# A minibinder against glutaredoxin, replacement by replacement

The surface this binder covers lies toward the C-terminal end of glutaredoxin: a tryptophan-bearing loop, a short stretch of strand, and helices that mix greasy side chains with acidic ones. The 74-residue binder lays two helices across it. All structures and outcomes here are computed rather than measured, with each effect resting on how a predicted interface is rated.

Target: MMSEDFGEEDSFGARAMQERTHAELQEMVSSHNILAFIKGNRLMPQCGYSGTLVNILQSLSVPFETVDVLADERIRQGIKDFSNWPTIPQLYLGGEFIGGADIVIELFQSGELQEMIEVAAAS

Starting binder: MSERQRRERIEFLQLFRYAVENVRRQARRFKRLFAHAEGGGDLRRIRRKYLLFLLQVRAYLRMFRRRFRRLLAQ

Co-folded model of the target and the binder:
Amino acid sequence: MMSEDFGEEDSFGARAMQERTHAELQEMVSSHNILAFIKGNRLMPQCGYSGTLVNILQSLSVPFETVDVLADERIRQGIKDFSNWPTIPQLYLGGEFIGGADIVIELFQSGELQEMIEVAAAS
Amino acid sequence: MSERQRRERIEFLQLFRYAVENVRRQARRFKRLFAHAEGGGDLRRIRRKYLLFLLQVRAYLRMFRRRFRRLLAQ
Repeated sequence: MMSEDFGEEDSFGARAMQERTHAELQEMVSSHNILAFIKGNRLMPQCGYSGTLVNILQSLSVPFETVDVLADERIRQGIKDFSNWPTIPQLYLGGEFIGGADIVIELFQSGELQEMIEVAAAS
Repeated sequence: MSERQRRERIEFLQLFRYAVENVRRQARRFKRLFAHAEGGGDLRRIRRKYLLFLLQVRAYLRMFRRRFRRLLAQ
């Protein structure tokens, strides 16, 4: 009796998973003041740009969280679609997408990154 | 013009296109958020996020101006 439902359940399940991925990402970025999507983890970044982003955040001595996109392909593709930005790493402050490595480096070198973190934390 | 210089120009244009589209999307989003804001607390939250957006745009402009100058100096 239930064998004829597989095709529609697969299509419905794929769309539902995409919606859950987007909702999961929205919850992640809204739940942390500073969240970075990187390749690897904060102890072992797997690419130079991810390492540079982590080093910058560590130098500011502020709490931050990272998500390793290599551990979950759903998240890796999902975060690119979520931000409409094609590269990793990606930085989020106060639930807002800020940029990839190049933007974060520019903000750090100008001294503006710390200012933006303070804005994100303000009530 | 060298092959490296050509590649740098292509990469600049590609990143620039993504940045422009991102700014356009966020500008439309904030226009909607301000138009439908409910009360002073909601307005303050939206204004804080909008300030982050303006700072992001300034950083985009600075980064792209610097890279553009580098390309012209070649």

Residues numbered up to 74 below are the binder's, and higher numbers are the target's. Each variant is built on the baseline, the best design so far, and compared with it.

## Leu55 to Tyr, Leu72 to Ala

Q: On the binder's second helix, Leu55 rests on the target's Met116, while Leu72 makes no lasting contact. Where does a variant with Tyr55 and Ala72 stand in predicted binding?

A: Ahead, and it becomes the baseline. Tyr55 covers Glu112, Glu115 and Met116 and hydrogen-bonds to Glu115, while Arg62 gains a hydrogen bond to Ser110. Ala72 stays clear, so the ring's broader coverage is the likelier cause, though it is not tested alone.

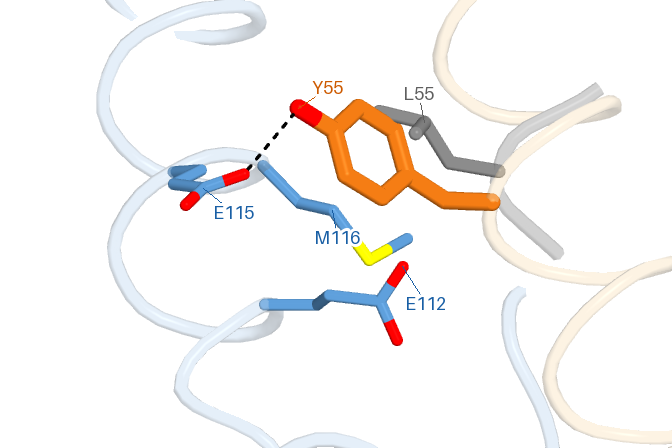
Leu55 to Tyr beside Glu112, Glu115 and Met116, with the old side chain gray, the new one orange and target residues blue. Dashes in these pictures mark polar contacts in a single prediction; the text goes by what most predictions agree on, which may be fewer bonds.

## Leu52 to Ala, Tyr55 to Arg, Arg66 to Tyr

Q: Leu52 nestles among the target's Leu93, Glu96, Met116 and Val119, Tyr55 lies over Glu112, Glu115 and Met116, and Arg66 pairs with Glu106. With Ala52, Arg55 and Tyr66, is the modelled complex more or less stable?

A: Far less stable. The model cannot place the binder reliably, so there are no new contacts to read. Stripping nonpolar bulk from neighbouring positions 52 and 55 is a plausible cause.

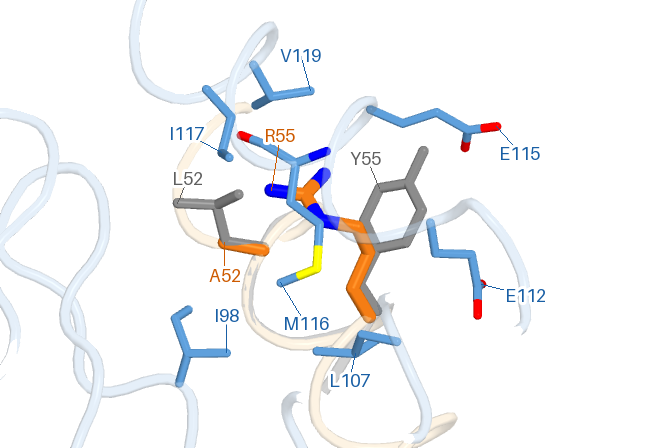
Leu52 to Ala and Tyr55 to Arg, laid onto the baseline's pose near Glu112, Glu115, Met116 and Val119.

## Glu21 to Phe, Arg29 to Lys, Arg66 to Lys

Q: On the first helix, Glu21 grazes the target's Asn84 and Arg29 forms a salt bridge with Glu96; Arg66 forms another with Glu106. Would Phe21 and two lysines be expected to raise or lower binding?

A: Neither. Both lysines keep their salt bridges, suggesting that either positive side chain serves. Phe21 meets Asn84 as Arg25 leaves it.

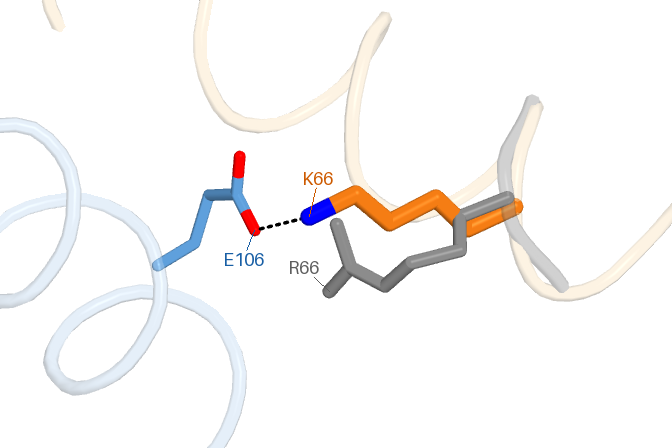
Arg66 to Lys beside the target's Glu106.

## Arg25 to Phe, Leu52 to Glu

Q: Arg25 leans on the target's Asn84, and Leu52 fills its mostly greasy patch. Should Phe25 with Glu52 be avoided?

A: Yes, predicted binding drops sharply. Phe25 finds no regular partner, and Glu52 keeps only Met116. A carboxylate among nonpolar groups, close to acidic Glu96, is probably the larger cost.

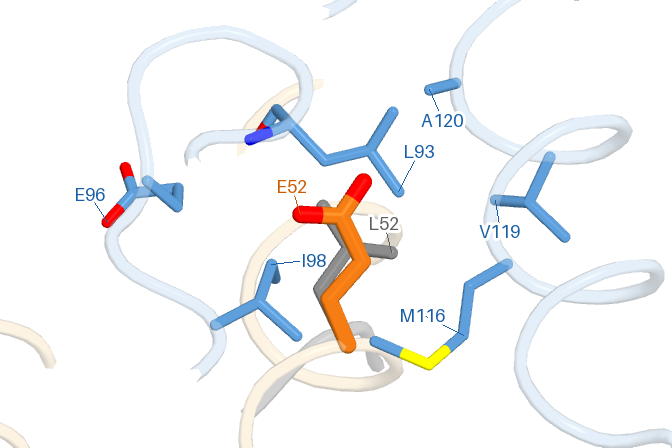
Leu52 to Glu among Leu93, Glu96, Met116 and Val119.

## Ala19 to Asp, Glu21 to Leu

Q: Ala19 sits against the target's Trp85, and Glu21 brushes Asn84. What do Asp19 and Leu21 do to predicted affinity?

A: They lower it. Asp19 hardly reaches Trp85, Leu21 makes no lasting contact, and Leu15 and Tyr60 both lose Trp85. A charge beside that ring may unsettle the surrounding packing.

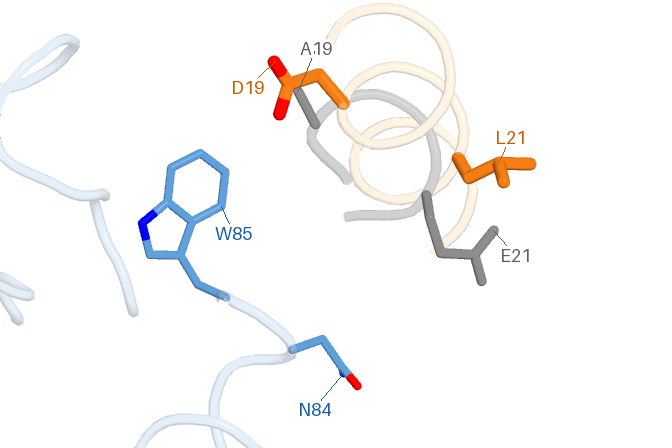
Ala19 to Asp and Glu21 to Leu near Asn84 and Trp85.

## Tyr55 to Phe, Tyr60 to Ile, Arg69 to Glu

Q: Tyr55 hydrogen-bonds to the target's Glu115, Tyr60 touches Trp85 and Ile103, and Arg69 has no regular partner. What's the verdict on Phe55, Ile60 and Glu69?

A: Neutral, with predicted binding about unchanged. Ile60 keeps only Ile103, and Glu69 stays clear. Phe55 covers the same three residues as tyrosine without the hydrogen bond, suggesting that the ring matters more than its hydroxyl.

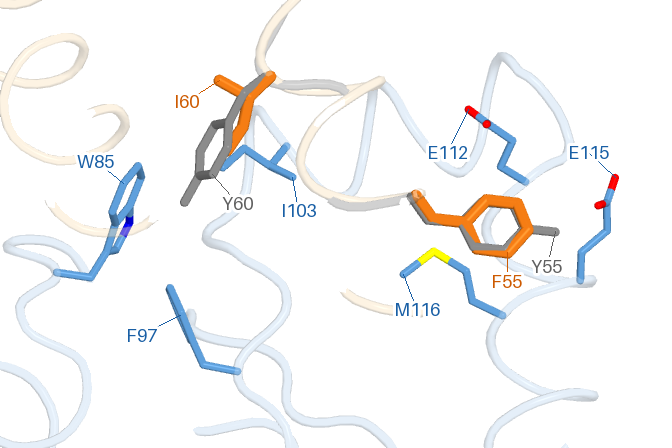
Tyr55 to Phe and Tyr60 to Ile with Trp85, Ile103, Glu112, Glu115 and Met116.

## Gln56 to His, Ala59 to Gly

Q: Gln56 hydrogen-bonds to the target's backbone at Phe97 and Ile98, and Ala59 touches Leu107. Where do His56 and Gly59 leave predicted binding?

A: Level with the baseline. His56 keeps both bonds and adds packing against Phe97, perhaps offsetting Gly59's faint contact and Arg62's lost salt bridge to Glu106.

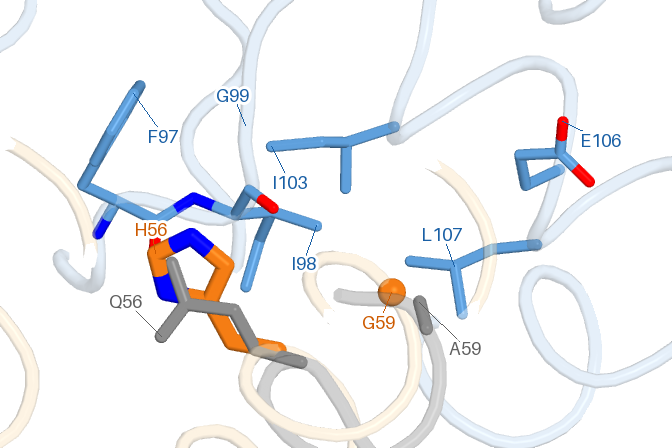
Gln56 to His and Ala59 to Gly near Phe97, Ile98, Ile103 and Leu107.

## Leu15 to Met, Arg29 to His

Q: Leu15 lies on the target's Trp85, and Arg29 pairs with Glu96. With Met15 and His29, is the modelled complex more or less stable?

A: Less stable. Met15 keeps Trp85, but His29 only skims Glu96. Histidine is shorter and mostly uncharged, so the missing salt bridge is the likelier culprit.

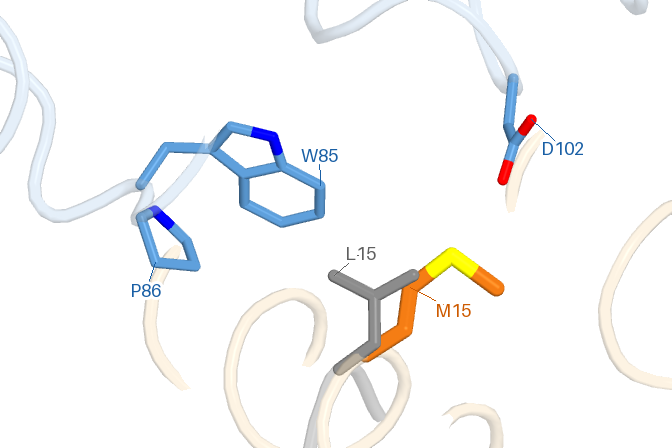
Leu15 to Met near Trp85, Pro86 and Asp102.

## Ala19 to Phe, Lys49 to Arg, Arg58 to Tyr

Q: Ala19 touches the target's Trp85, Lys49 engages Glu96 and the Gly94 backbone, and Arg58 pairs with Glu112. Would Phe19, Arg49 and Tyr58 be expected to raise or lower binding?

A: Lower it, most likely. Phe19 scarcely meets Trp85, Arg49 keeps Glu96 but loses the backbone hydrogen bond, and Tyr58 gives up the salt bridge. Any of these could contribute.

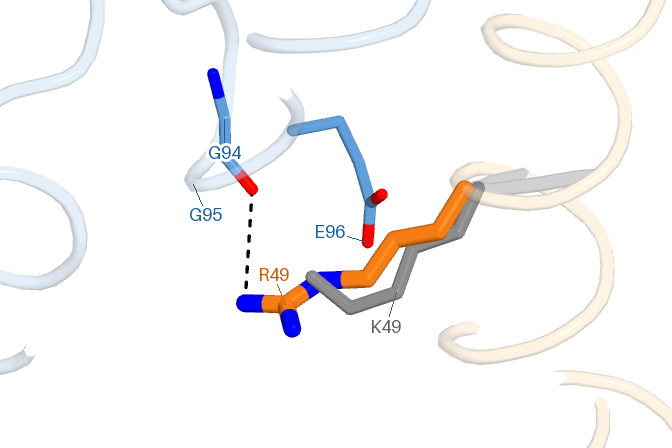
Lys49 to Arg beside Gly94, Gly95 and Glu96.

## Glu21 to Tyr, Leu51 to Ala, Arg66 to Tyr

Q: Glu21 grazes the target's Asn84, Leu51 rests on Val119, and Arg66 pairs with Glu106. Should Tyr21, Ala51 and Tyr66 be avoided?

A: Not necessarily; the prediction is neutral. Tyr21 settles against Asn84, Ala51 nearly loses Val119, and Tyr66 leaves Glu106. The last two contacts seem dispensable, unless gains around Asn84 mask their loss.

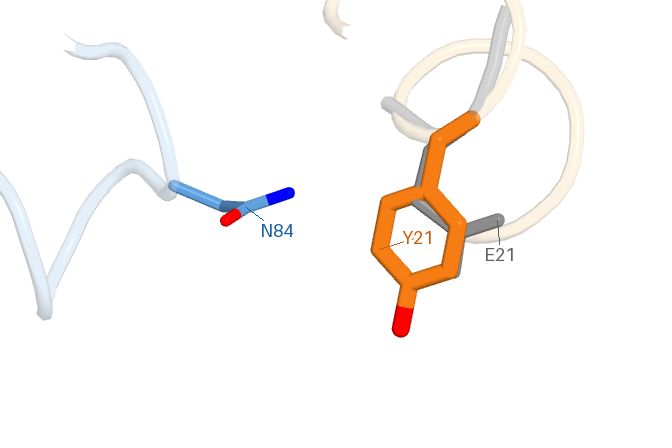
Glu21 to Tyr beside the target's Asn84.

## Ala19 to Ser, Tyr55 to Arg

Q: Ala19 meets the target's Trp85, and Tyr55 spans Glu112, Glu115 and Met116. What do Ser19 and Arg55 do to predicted affinity?

A: They lower it, even though Arg55 forms salt bridges with both glutamates. Exposed ion pairs may not repay the loss of a ring, but Ser19's weak contact with Trp85 could also be responsible.

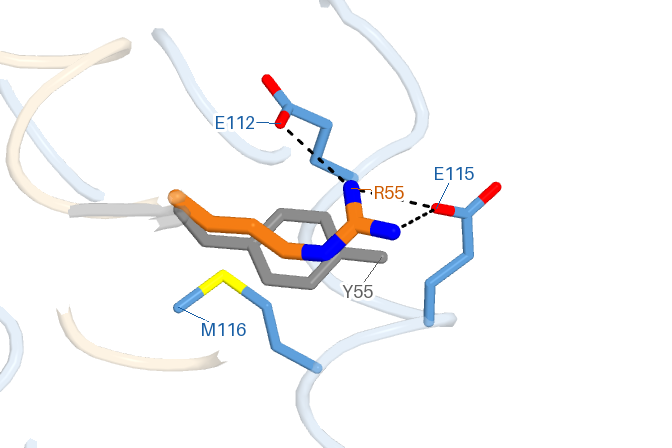
Tyr55 to Arg beside Glu112, Glu115 and Met116.

## Ala19 to Leu, Arg67 to Met

Q: Ala19 lies against the target's Trp85, while Arg67 only brushes Asp102. What's the verdict on Leu19 and Met67?

A: Unfavourable, with weaker predicted binding. Neither new residue holds a contact, and the binder's Glu11 ends up near the like-charged Asp102. Asp, Phe, Ser and Leu at 19 all loosen contact with Trp85, so alanine's small nonpolar shape probably fits best.

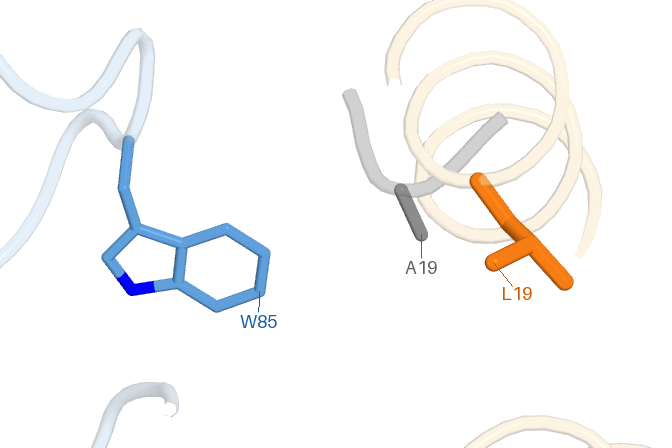
Ala19 to Leu near the target's Trp85.

## Leu52 to Tyr, Ala59 to Arg

Q: Leu52 sits between the target's Leu93, Glu96, Met116 and Val119, and Ala59 faces Leu107. Where does a variant with Tyr52 and Arg59 stand in predicted binding?

A: Far behind, with no dependable placement of the binder. Both replacements add bulk where the helix lies against the target, so crowding at either site could be responsible.

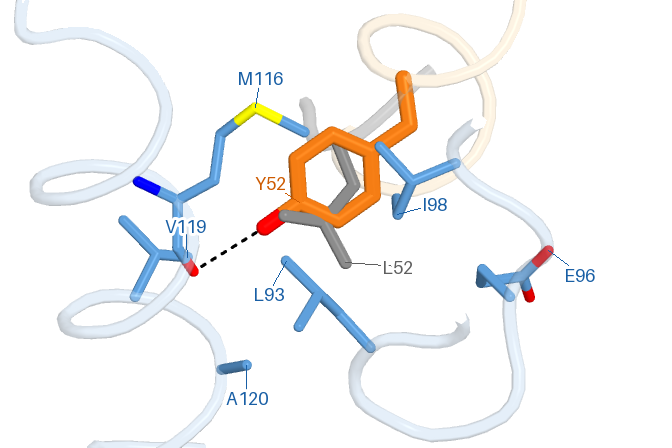
Leu52 to Tyr among Leu93, Glu96, Met116 and Val119.

## Leu15 to Met, Gln56 to Met, Met63 to Val

Q: Leu15 touches the target's Trp85, Gln56 bonds to the Phe97 and Ile98 backbone, and Met63 lies on Asp102 and Ile103. With Met15, Met56 and Val63, is the modelled complex more or less stable?

A: More stable, and all three enter the baseline. Met15 reaches Trp85 and Pro86, and Val63 meets Ile103 and Glu106. Met56 rests on Ile98 without glutamine's hydrogen bonds, while Tyr60 now bonds to the Ile98 backbone. Better nonpolar fit may explain the gain, but no single replacement can claim it.

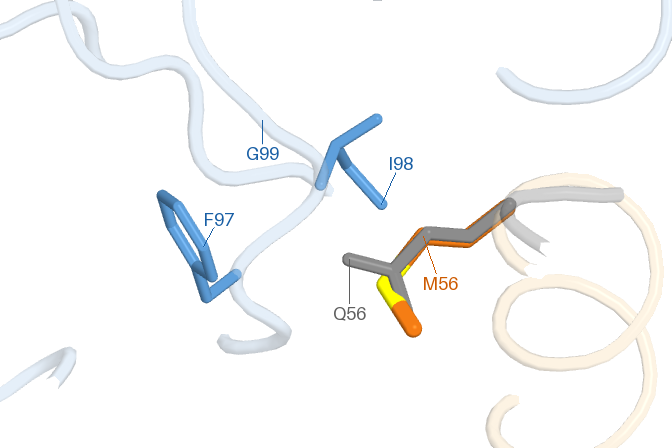
Gln56 to Met beside Phe97, Ile98 and Gly99.

## Met15 to Phe, Tyr18 to Trp, Arg62 to Glu

Q: Met15 and Tyr18 cover the target's Trp85 loop, and Arg62 pairs with Glu106 and Glu112. Would Phe15, Trp18 and Glu62 be expected to raise or lower binding?

A: Lower it, most likely. Both new rings touch Trp85, though Pro86 is lost and Ala19 slips off Trp85. Glu62 trades two salt bridges for a like charge beside Glu106, probably a substantial penalty.

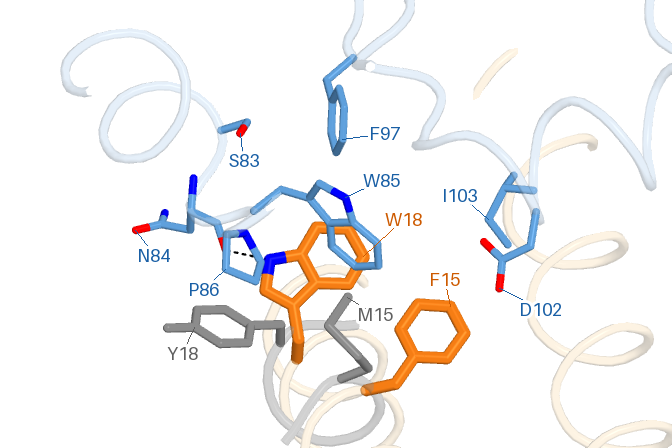
Tyr18 to Trp and Met15 to Phe near Asn84, Trp85, Pro86, Phe97 and Ile103.

## Glu21 to Pro, Tyr60 to His, Arg62 to Tyr

Q: Glu21 skims the target's Asn84, Tyr60 touches Trp85 and Ile103 and bonds to the Ile98 backbone, and Arg62 pairs with two glutamates. Should Pro21, His60 and Tyr62 be avoided?

A: Yes, predicted binding drops. His60 loses the hydrogen bond, and Tyr62 touches Glu106 without salt bridges. Pro21 may also distort the first helix, where Met15 loses both partners.

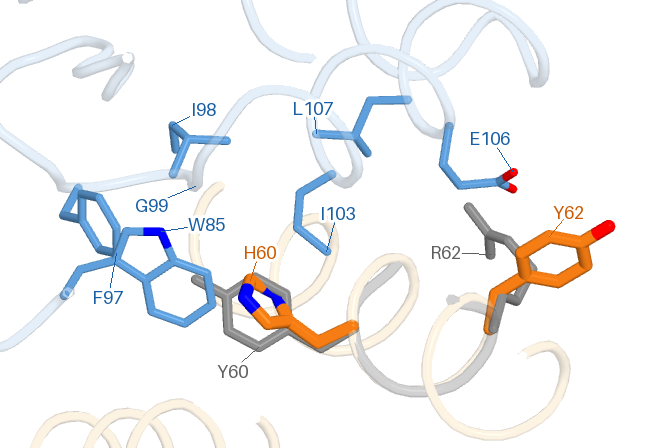
Tyr60 to His and Arg62 to Tyr near Trp85, Ile98, Ile103 and Glu106.

## Tyr18 to Leu, Leu51 to Ile

Q: Tyr18 spans the target's Asn84, Trp85 and Pro86, and Leu51 touches Val119. What do Leu18 and Ile51 do to predicted affinity?

A: They leave it about unchanged. Ile51 keeps Val119, but Leu18 retains only Pro86. Asn22 gains a hydrogen bond to Asn84, yet the contacts don't fully explain the tolerance.

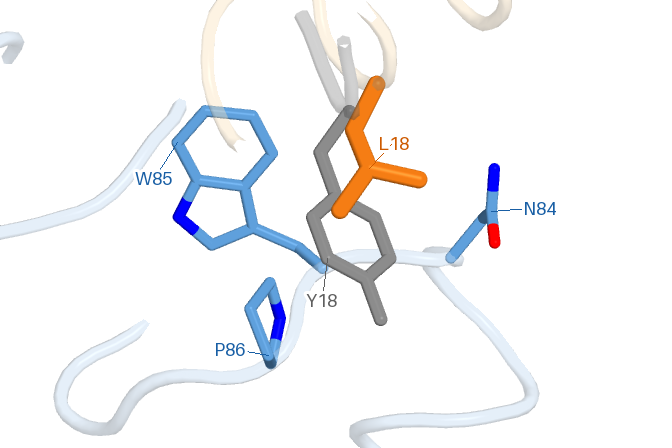
Tyr18 to Leu beside Asn84, Trp85 and Pro86.

## Tyr18 to Gln, Tyr55 to Glu

Q: Tyr18 covers the target's Trp85 loop, and Tyr55 covers Glu112, Glu115 and Met116. What's the verdict on Gln18 and Glu55?

A: Strongly unfavourable, with much weaker predicted binding. Gln18 keeps only Pro86, as the tolerated leucine does. Suspicion therefore falls mainly on Glu55, which retains just Met116 and brings negative charge close to Glu112.

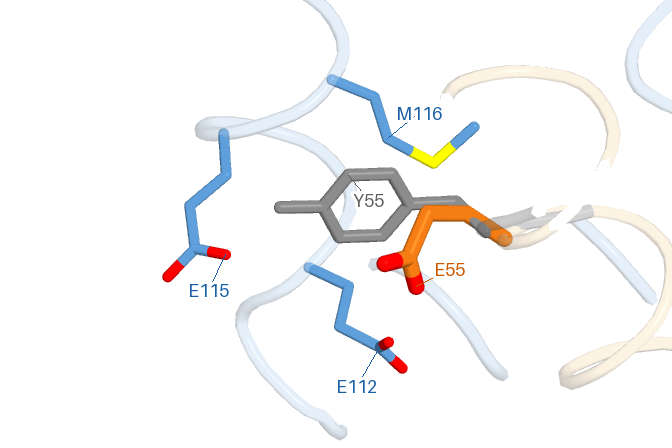
Tyr55 to Glu beside Glu112, Glu115 and Met116.

## Gln26 to Gly, Arg29 to Lys, Arg48 to Phe

Q: Gln26 grazes the target's Glu96, Arg29 pairs with it, and Arg48 lies along Val119, Ala122 and Ser123. Where do Gly26, Lys29 and Phe48 leave predicted binding?

A: Level with the baseline. Gly26 makes no contact, Lys29 keeps the salt bridge, and Phe48 covers the same residues as arginine. Position 48 seems to supply surface rather than charge.

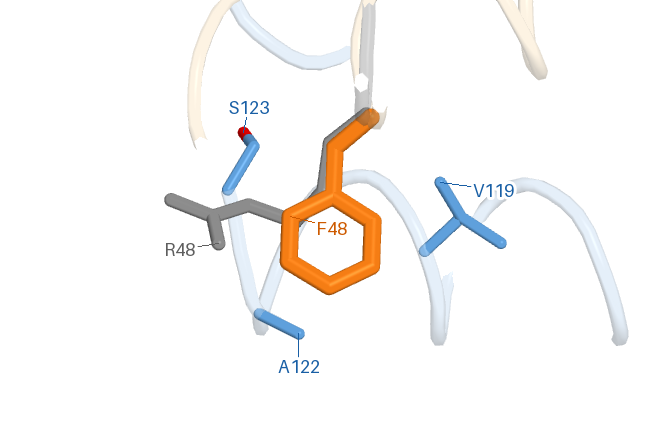
Arg48 to Phe beside Val119, Ala122 and Ser123.

## What this target wants from a binder

The best design carries Leu15 to Met, Leu55 to Tyr, Gln56 to Met, Met63 to Val and Leu72 to Ala. Its modelled interface is confident, and its predicted binding is far better than the starting binder's.

Final binder: MSERQRRERIEFLQMFRYAVENVRRQARRFKRLFAHAEGGGDLRRIRRKYLLFLYMVRAYLRVFRRRFRRLAAQ

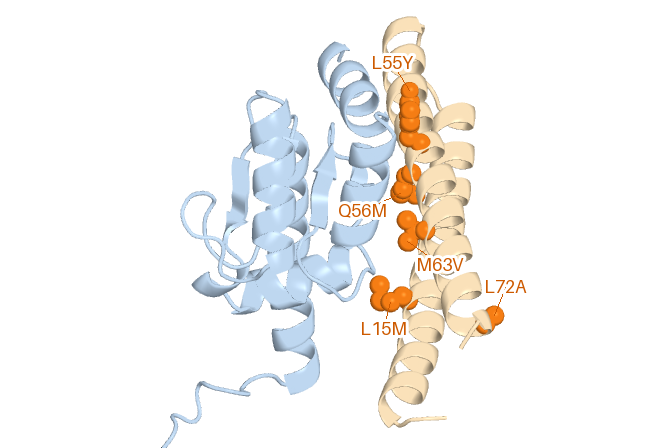
The whole final complex, with the target pale blue, the binder pale orange and side chains that differ from the start as orange spheres.

Because replacements come in groups, each preference is an inference. The predictions favor a second helix anchored by leucine at 52, against the target's Leu93, Met116 and Val119, and by an aromatic ring at 55. Nearby, they favor a small residue at 59, with Met56, Tyr60 and Val63 covering Ile98 and Ile103. On the first helix, Ala19 and Met15 suit Trp85.

Around this core, the predictions favor positive side chains facing the target's acids: 29 and 49 toward Glu96, and 58 and 62 toward Glu112 and Glu106. Positions 48, 51 and 66 look more forgiving, and 21 accepts aromatic rings. They disfavor acids at 52, 55 and 62, arginine at 55 or 59, shrinking or enlarging Leu52, and every tested replacement of Ala19.